# Reading a nanobody interface on dynein axonemal assembly factor 10

The surface this nanobody covers on dynein axonemal assembly factor 10 (dnaaf10), from Dictyostelium discoideum, is built from strands and their neighboring loops. It mixes aromatic rings with positively charged side chains and small polar groups.

Target sequence: MSALGESNNKQNGKEILHNYVTKKLTSQPYSCQWIPTSCSVVTVGKKTSGGISKGDIKIHQLEFDDTSGDPKLNLVYENEFTNPFRCLSFFKQANQLQQQDNRKFITGDFNGQISEWDSDICDIPIWGVKGAHQGSISAIDAYADNLVVCGGKDGTIKVYDTRIKPNSANDNNGNNSSPISTFEQTNKSNCWSICTNDNNIIAGFENGDLNIYNLKTNSIQSTTKLNGGICSIDSNDRSNILNQFLITTNKSFISIASFNNNNNNNIEFKDYDINKEPNQTIWSGIYSPWNKKDNENIFTIAQGDGSVSMYRDDCKLIDKVLVSDLPILSLDYSKDRKGLLCCISLKKQLSILISPC

Starting nanobody sequence: EVQLVESGGGLVQAGGSLRLFCAASGLTFSSYSMAWLRQAPGKRREWVALISEGGDTDYADSVKDRFTISRDNAKNTVSLQMNSLKPEDTAIYFCATREHQVYPDSRYIFEQWGQGTQVTVSS

Structure prediction before any mutation:
């Protein structure tokens, strides 16, 4: 079964970014990611019925009609859980295109709980921590086989190892596992975004703080302040996340950070205005795992105006598509099918996009 | 099932004050964020003020230091104290709610809306 159709819409002989298929969901998704080694997407979110809200996990498989080749999103799994989910992360690998055997993911919910799931059997979490944070978890990122970093409303950053079993002696206290590291802030600003590997954590906050932590020394490495709340962070290189990283904000701009050898090995930030309307939220931004040759770092952002836009890392626009009339909250590149992205909107929609890169 | 009912609107002279109330039913009120939004004739709906389930507040720049949002979880009400009113504050004011704040931007993400109450500020 082909993951991509025979043709994309073209303009002057060029492939364009476009909406390939959209499905209306029965719940509000807040995060989506492709399941590794598959054509399937996990969405997590909230389902409200009769004034009672529950979390849900849905898995959709991208399929194609054998006769027409038309794409379809088939719901192949759905289950409901007590707490609504805010965010999810599969375990990222140093080489993103060789991610084939770890199909587990982590959820963060609105009640401060993290949970680990096997995407083949999502009925019961295989690991978890109740009360990992006080208040909601908005930021989670997982790396390798076992490293989980989360942050949220209480302004803390906590690091977990999923190979360490929860402490059963504290079941009644709501905190049944200890983090291997905790980072606190004096201002307790809400943590909105995290990007991690096994050496560093990059964390972004509501007040515009951007902190880099060193996991080897268990200490803060640097602090920078941007002129906007930091909505998402992604790196071009998971083996060295400080090489280049993309920061999206709630003030209509992005920042691209890179290592500057000529300035005492400091990280240099370059800001780019993305939208003429002030105070626009750029909910998500991610690098393409494809086309890593010779400064071809390509990234895609999802905006509150319902658009998805692709850029080169000098912020030259490649293409833009309007996917919804409501915000696009989450976006992910397939690591198995070049040119496929998934995204979800506040209009309860899951969309698959085809991109030129 | 969930209902939000606004009251307290009316006509007031510039420089005057009004207090709006929103009564909520059919929900576990203490778990919800509450907001006021407004819509002037011919304009888009804009957010005015937010109060989280934990009592944290936020305000639009145009009303900061003049308006105060508060909540009473015992009575399932939220209120908006509006001082130093200006003609440009004239609008239909809506109460809205959501169960959880969805960071980074929950200003326009609401699950339930009231019918609205008219505030008119004469020059």
């Amino acid at each position: 079964m082909s993951a991509l159709g025979e043709s994309n819409n073209k303009q002057n002989g060029k492939e364009i970014l476009h909406n390939y298929v959209t499905k209306k969901l029965t719940s509000q998704p807040y995060s989506c990611q492709w399941i590794p080694t598959s054509c399937s997407v996990v969405t997590v979110g909230k389902k409200t019925s009769g004034g009672i809200s529950k979390g849900d996990i849905k898995i959709h498989q991208l399929e194609f009609d054998d006769t027409s080749g038309d794409p379809k999103l088939n719901l192949v799994y759905e289950n409901e859980f007590t707490n609504p989910f805010r965010c999810l992360s599969f375990f990222k690998q140093a080489n993103q295109l060789q991610q084939q055997d770890n199909r587990k993911f982590i959820t963060g919910d609105f009640n401060g709980q993290i949970s680990e799931w096997d995407s083949d059997i999502c009925d019961i979490p295989i690991w978890g921590v109740k009360g990992a944070h006080q208040g909601s978890i908005s930021a989670i990122d997982a790396y390798a086989d076992n490293l989980v970093v989360c942050g949220g409303k209480d302004g803390t950053i906590k690091v977990y190892d999923t190979r360490i079993k929860p402490n059963s002696a504290n079941d009644n206290n709501g905190n049944n596992s200890s983090p291997i590291s905790t980072f606190e802030q004096t201002n307790k600003s809400n943590c909105w975004s995290i990007c991690t590997n096994d050496n560093n954590i990059i964390a972004g906050f509501e007040n515009g703080d951007l902190n880099i932590y060193n996991l080897k020394t268990n200490s803060i490495q640097s602090t920078t302040k941007l002129n906007g709340g930091i909505c998402s962070i992604d790196s071009n290189d998971r083996s060295n996340i400080l090489n280049q990283f993309l920061i999206t904000t709630n003030k209509s701009f992005i920042s691209i950070a890179s290592f500057n050898n000529n300035n005492n090995n400091n990280i240099e930030f370059k800001d780019y205005d993305i939208n003429k309307e002030p105070n626009q939220t750029i909910w998500s931004g991610i690098y393409s795992p494809w086309n890593k040759k010779d400064n071809e770092n390509i990234f895609t952002i999802a905006q509150g105006d319902g658009s998805v836009s692709m850029y080169r890392d000098d912020c030259k626009l490649i293409d833009k598509v309007l996917v919804s009339d409501l915000p696009i909250l989450s976006l992910d590149y397939s690591k198995d099918r070049k040119g496929l992205l998934c995204c979800i909107s506040l209009k309860k929609q899951l969309s698959i996009l085809i991109s030129p890169c | 099932e969930v209902q939000l009912v606004e009251s307290g609107g009316g006509l007031v002279q510039a420089g005057g004050s009004l207090r709006l109330f929103c009564a909520a039913s059919g929900l576990t009120f203490s778990s919800y964020s509450m907001a006021w939004l407004r819509q002037a004739p011919g304009k888009r709906r804009e957010w005015v003020a937010l109060i989280s389930e934990g009592g944290d507040t936020d305000y639009a720049d145009s009303v900061k230091d003049r308006f105060t949002i508060s909540r009473d979880n015992a009575k399932n009400t939220v209120s908006l104290q509006m001082n130093s009113l200006k003609p440009e504050d004239t609008a239909i004011y809506f109460c809205a709610t959501r169960e959880h704040q969805v960071y980074p931007d929950s200003r326009y993400i609401f699950e339930q809306w009231g019918q609205g109450t008219q505030v008119t500020v004469s020059s």

Residues are numbered sequentially along each chain, without an antibody numbering scheme. All structures and outcomes here are computed, not measured, with each effect drawn from comparing predicted interfaces.

At the start, the binder engages mainly through its CDR3 loop. Its Val102, Tyr103, Pro104 and Ile109 lie across a patch that includes the target's Tyr30, Phe110, Trp192 and Trp283. Binder Glu99, Asp105 and Arg107 add hydrogen bonds, and binder Glu111 pairs with target Lys46. Each design below is made from the best one so far, the parent sequence, and compared with it.

## 1. Glutamine 101 to threonine

Does changing glutamine 101 to threonine in CDR3 cost affinity? No, predicted affinity is about the same. Either residue only grazes target Phe110. Elsewhere, gains such as a salt bridge from binder Asp56 to target Lys153 may be offset by lost packing and by binder Arg98 approaching the similarly charged target Lys46. The parent sequence stays.

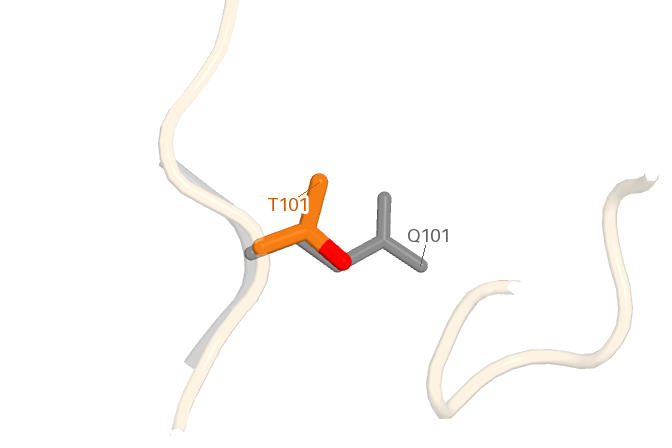
Glutamine 101 to threonine, with the old side chain gray and the new one orange; target residues, blue in close-ups, are too distant to be drawn here. These views use one predicted model apiece and draw its polar contacts as dashes; the text goes by what most predictions agree on, which may be fewer bonds.

## 2. Valine 102 to tyrosine

Does valine 102 to tyrosine improve recognition of the target? No, predicted recognition worsens, and valine stays. This CDR3 residue nestles among target Tyr30, Arg86, Phe110 and Trp283. A phenol ring may be too large for that space, though the variant cannot be placed reliably enough to tell.

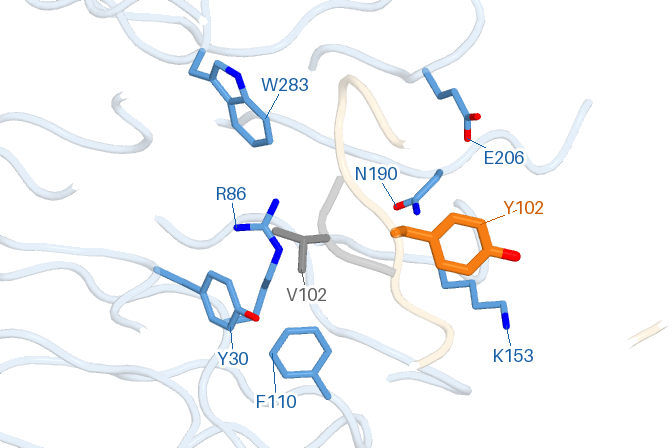
Valine 102 to tyrosine, with target residues including Tyr30, Arg86, Phe110 and Trp283.

## 3. Glutamine 101 to glutamate

Can you tell whether glutamine 101 to glutamate gives the target a stronger partner? It does, as modelled, and the mutation is carried forward. Glutamate skims target Phe110 just as glutamine does, so the contacts do not explain the gain. One possibility is that a negative charge suits a surface bearing target Lys46, Arg86 and Lys153.

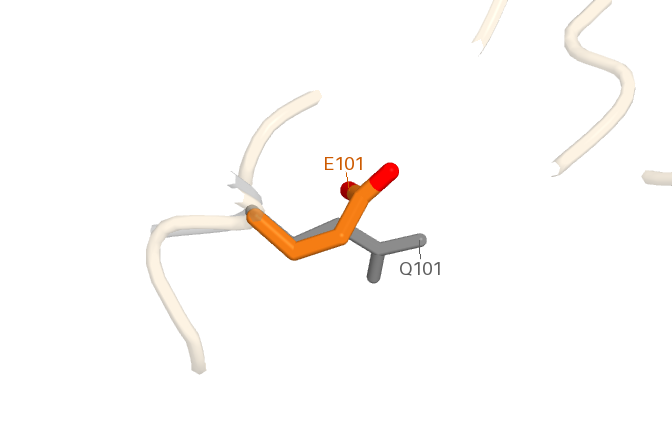
Glutamine 101 to glutamate, with no target residue near enough to be drawn.

## 4. Glutamate 111 to asparagine

Is the design with glutamate 111 to asparagine predicted to be the better binder? No, it is predicted to be far worse. In the parent sequence, this CDR3 glutamate forms a salt bridge with target Lys46. Asparagine is shorter and neutral, so either lost reach or lost charge could matter. Its own contacts are uncertain, and it is set aside.

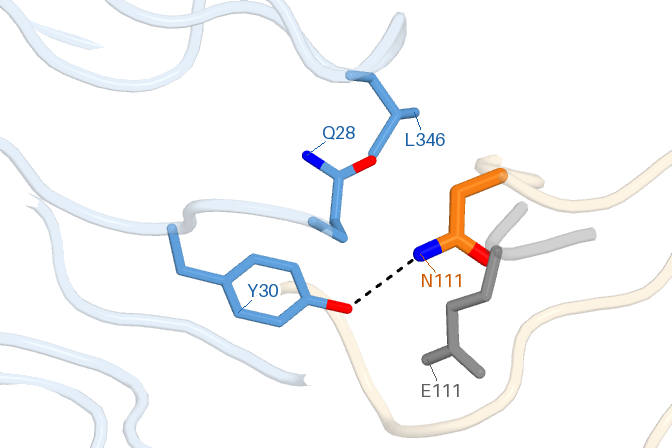
Glutamate 111 to asparagine, with the old binder laid onto the new pose and target Gln28, Tyr30 and Leu346 drawn.

## 5. Glutamate 111 to glutamine

Would a design with glutamate 111 to glutamine bind less well than the parent sequence? Yes, it is expected to bind far less well, and it is dropped. Again, no dependable binding arrangement emerges. Glutamine keeps the length of glutamate but cannot form its salt bridge to target Lys46, which points to charge as the property that matters.

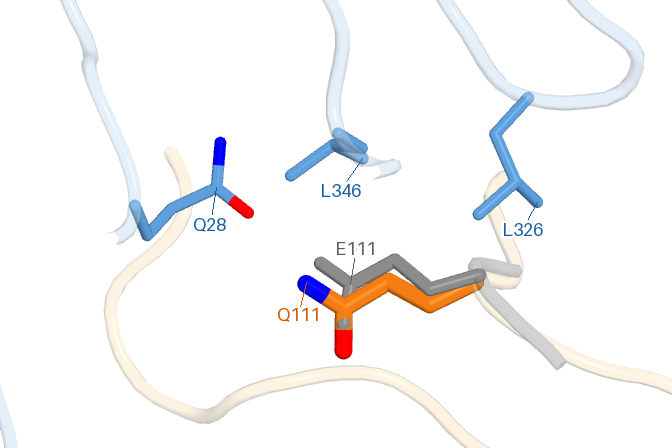
Glutamate 111 to glutamine, with the old binder laid onto the new pose and target Gln28, Leu326 and Leu346 drawn.

## 6. Valine 102 to tryptophan

Does the binder lose affinity on changing valine 102 to tryptophan? Yes, predicted affinity falls, so valine remains. Where the indole ring would sit is unclear. Since tyrosine also fares worse, the space among target Tyr30, Arg86, Phe110 and Trp283 seems to suit a compact side chain, despite its aromatic lining.

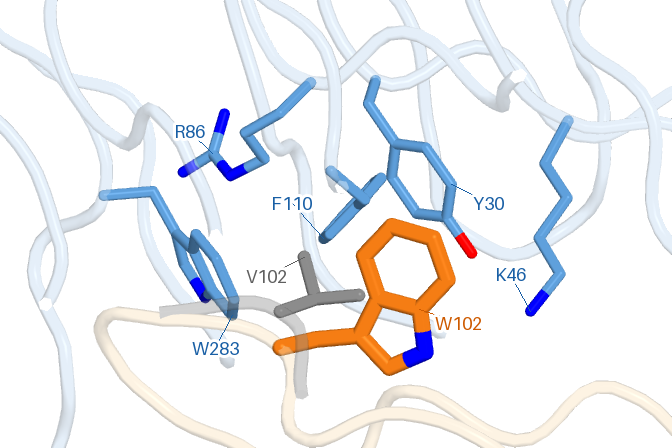
Valine 102 to tryptophan, with target Tyr30, Lys46, Arg86, Phe110 and Trp283.

## 7. Glutamate 111 to aspartate

Does glutamate 111 to aspartate confer better recognition of the target? Yes, computed recognition improves, and aspartate joins the parent sequence. Both acids form the salt bridge with target Lys46. Aspartate is one methylene shorter and may hold that pairing with less flexibility to give up, although the contacts alone do not separate the two. With both neutral amides faring so poorly, negative charge looks like the main requirement and length a refinement.

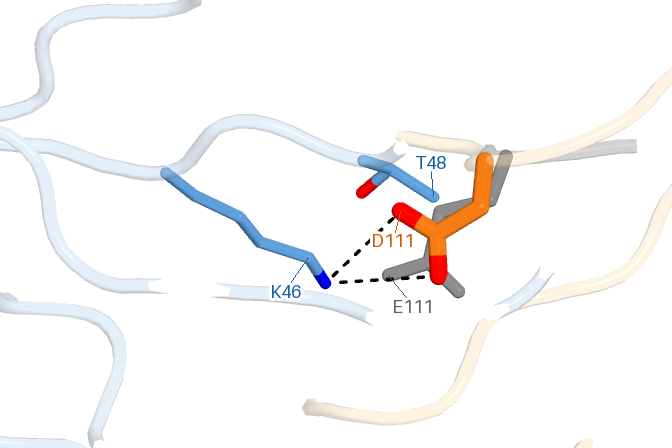
Glutamate 111 to aspartate, with target Lys46 and Thr48.

## 8. Tyrosine 103 to serine and proline 104 to tryptophan

Would you say that tyrosine 103 to serine, together with proline 104 to tryptophan, makes a stronger partner? No, the prediction is a far weaker one, and neither CDR3 mutation is kept. Binder Tyr103 rests against target Asn190 and Trp192 while its backbone hydrogen-bonds to target Arg86. Binder Pro104 fits against target Trp192, Cys231 and Trp283.

The variant has no trustworthy placement. Serine removes a broad packing surface, while tryptophan adds bulk and releases proline's restraint on the backbone. Either could be responsible.

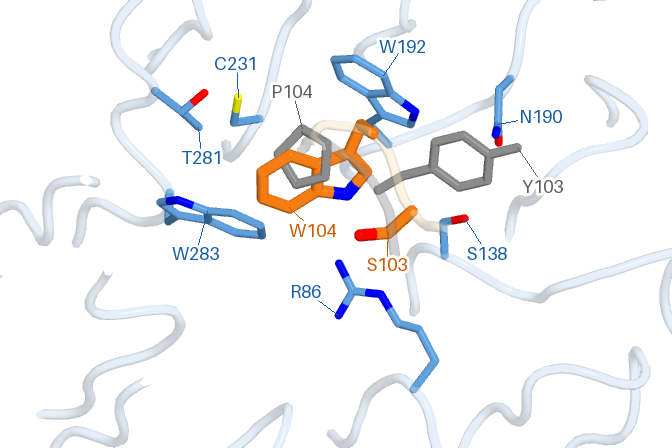
Tyrosine 103 to serine and proline 104 to tryptophan, with target residues including Arg86, Asn190, Trp192, Cys231 and Trp283.

## 9. Histidine 100 to tryptophan and valine 102 to tyrosine

Is a better binder predicted when histidine 100 to tryptophan accompanies valine 102 to tyrosine? No, a far worse one is predicted, and the parent sequence stands. There, CDR3 His100 lies against target Pro84 and Phe110 and now also hydrogen-bonds to target Lys46. Neither new ring can be located with confidence. Enlarging two residues that both touch target Phe110 may crowd the loop, but the effect of tryptophan alone is untested.

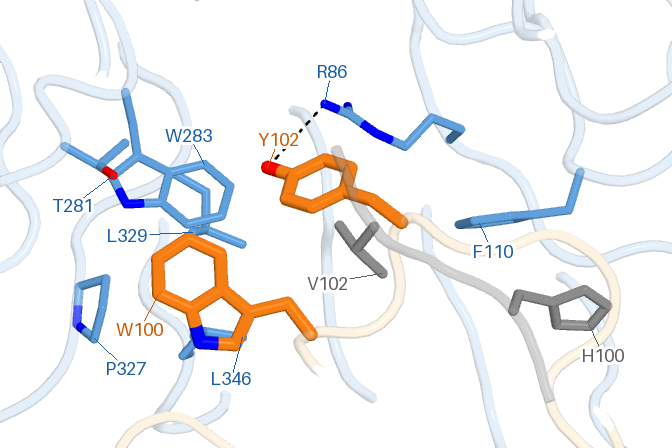
Histidine 100 to tryptophan and valine 102 to tyrosine, with target residues including Arg86, Phe110, Trp283 and Leu346.

## 10. Histidine 100 to glutamate

Would histidine 100 to glutamate make the design bind less well? Yes, modelled binding is weaker, and the mutation is not kept. Glutamate replaces the hydrogen bond to target Lys46 with a salt bridge and still touches target Phe110, but gives up target Pro84. Binder Val102 also loses its packing against target Trp283, while binder Arg44, in the framework, gains contacts with target Asp305, Leu322 and Ser324. The lost packing apparently outweighs these additions, so a new salt bridge is no guarantee of improvement.

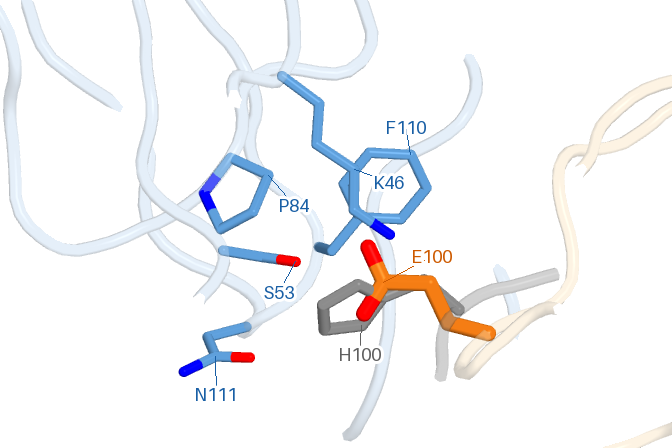
Histidine 100 to glutamate, with target Lys46, Ser53, Pro84, Phe110 and Asn111.

## 11. Histidine 100 to tyrosine and glutamine 112 to tyrosine

Is affinity lost on combining histidine 100 to tyrosine with glutamine 112 to tyrosine? No, predicted affinity rises, and both CDR3 mutations are carried forward. Binder Tyr100 lacks histidine's hydrogen bond to target Lys46, but keeps the packing against target Pro84 and Phe110 and extends it to Ser53. Meanwhile, the backbone of binder Glu99 picks up a hydrogen bond to that lysine.

Where binder Gln112 only brushes target Thr48, Tyr112 lies against target Gly51 and hydrogen-bonds to its backbone. Glycine leaves the main chain accessible, which plausibly suits a flat ring tipped with a hydroxyl. Because the tyrosines arrive together, neither can take the credit alone.

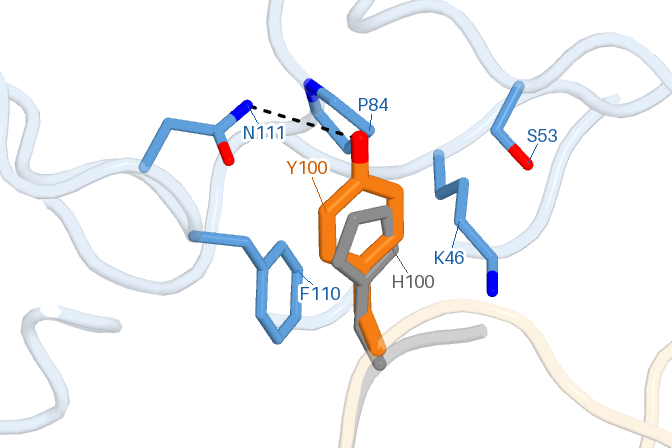
Histidine 100 to tyrosine, with target Lys46, Ser53, Pro84, Phe110 and Asn111.

## 12. Valine 102 to tryptophan

In this new parent sequence, does valine 102 to tryptophan improve recognition? No, predicted recognition is far worse, and valine is retained. This time the ring can be placed: it meets target Gln28, Tyr30 and Lys46, abandoning valine's contacts with Arg86, Phe110 and Trp283. That supports the idea that it is too big for the original space. A new salt bridge from binder Glu101 to target Lys153 and a hydrogen bond from binder Tyr103 to target Asn190 evidently fail to compensate.

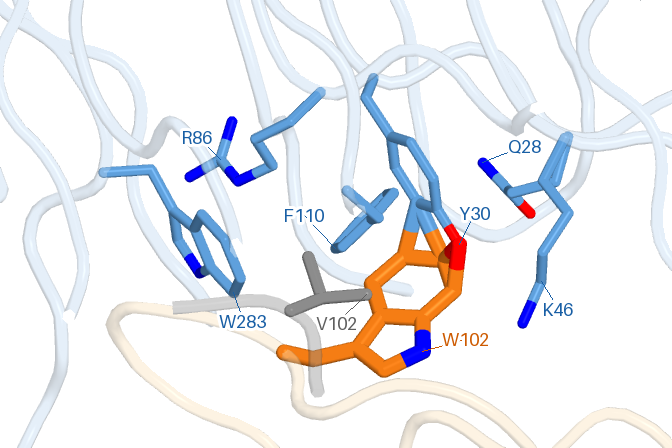
Valine 102 to tryptophan, with target Gln28, Tyr30, Lys46, Arg86, Phe110 and Trp283.

## 13. Glycine 26 to valine and proline 104 to tryptophan

Can you judge whether glycine 26 to valine, paired with proline 104 to tryptophan, gives the target a stronger partner? It gives a far weaker one in the prediction, and both are discarded. Binder Gly26, in CDR1, hardly reaches target Gly50 and Gly51, whereas binder Pro104 sits against target Trp192, Cys231 and Trp283. The new geometry is unresolved. Replacing proline is the natural suspect, being shared with design 8, but it is never tested alone, and losing glycine's flexibility could also matter.

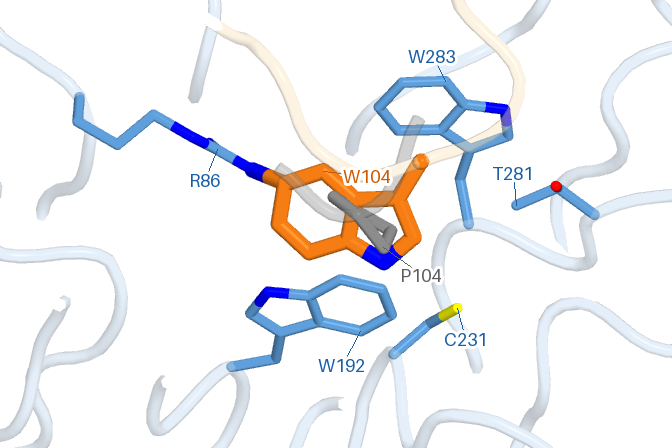
Proline 104 to tryptophan, with target Arg86, Trp192, Cys231, Thr281 and Trp283.

## 14. Leucine 27 to threonine

Is leucine 27 to threonine predicted to give the better binder? No, the two are predicted to be comparable, and leucine stays. Either CDR1 residue makes only glancing contact with target Gly51. Changes elsewhere seem to balance: for example, binder Tyr112 gains packing against target Thr48, while binder Tyr32 loses a hydrogen bond to the backbone of target Gly51.

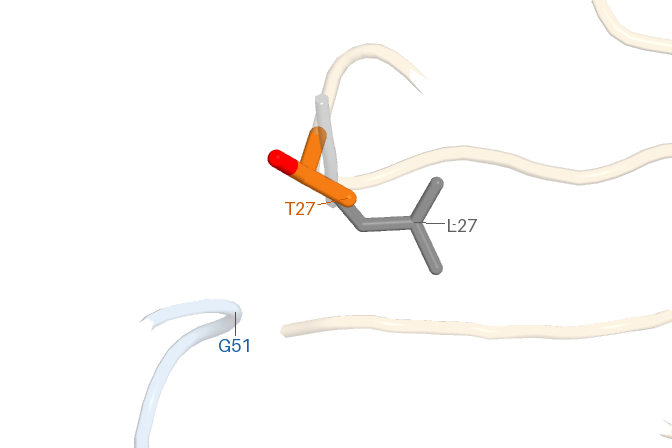
Leucine 27 to threonine, with target Gly51.

## What this target wants from a binder

The best design overall is design 11, which is predicted to bind far better than the start, with a confidently modelled interface. It carries histidine 100 to tyrosine, glutamine 101 to glutamate, glutamate 111 to aspartate and glutamine 112 to tyrosine.

Final sequence: EVQLVESGGGLVQAGGSLRLFCAASGLTFSSYSMAWLRQAPGKRREWVALISEGGDTDYADSVKDRFTISRDNAKNTVSLQMNSLKPEDTAIYFCATREYEVYPDSRYIFDYWGQGTQVTVSS

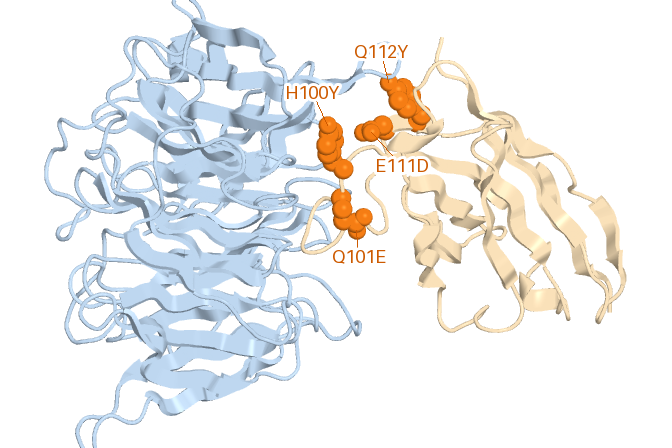
The whole final complex, with the target pale blue, the binder pale orange and the side chains that differ from the start as orange spheres.

The predictions favor an interface carried by CDR3. On the binder, that means compact valine at 102, with Tyr103 and Pro104 preserved against the target's aromatic patch, supported by the untested Glu99, Asp105, Arg107 and Ile109. They favor an acid at 111, preferably aspartate, to pair with target Lys46, and glutamate at 101. They also favor tyrosines at 100 and 112, taken together, to cover target Ser53, Pro84, Phe110 and Gly51.

The changes to avoid, by the same predictions, are neutral amides at 111, large aromatic rings at 102, glutamate in place of the ring at 100, and combinations that replace Pro104 with tryptophan.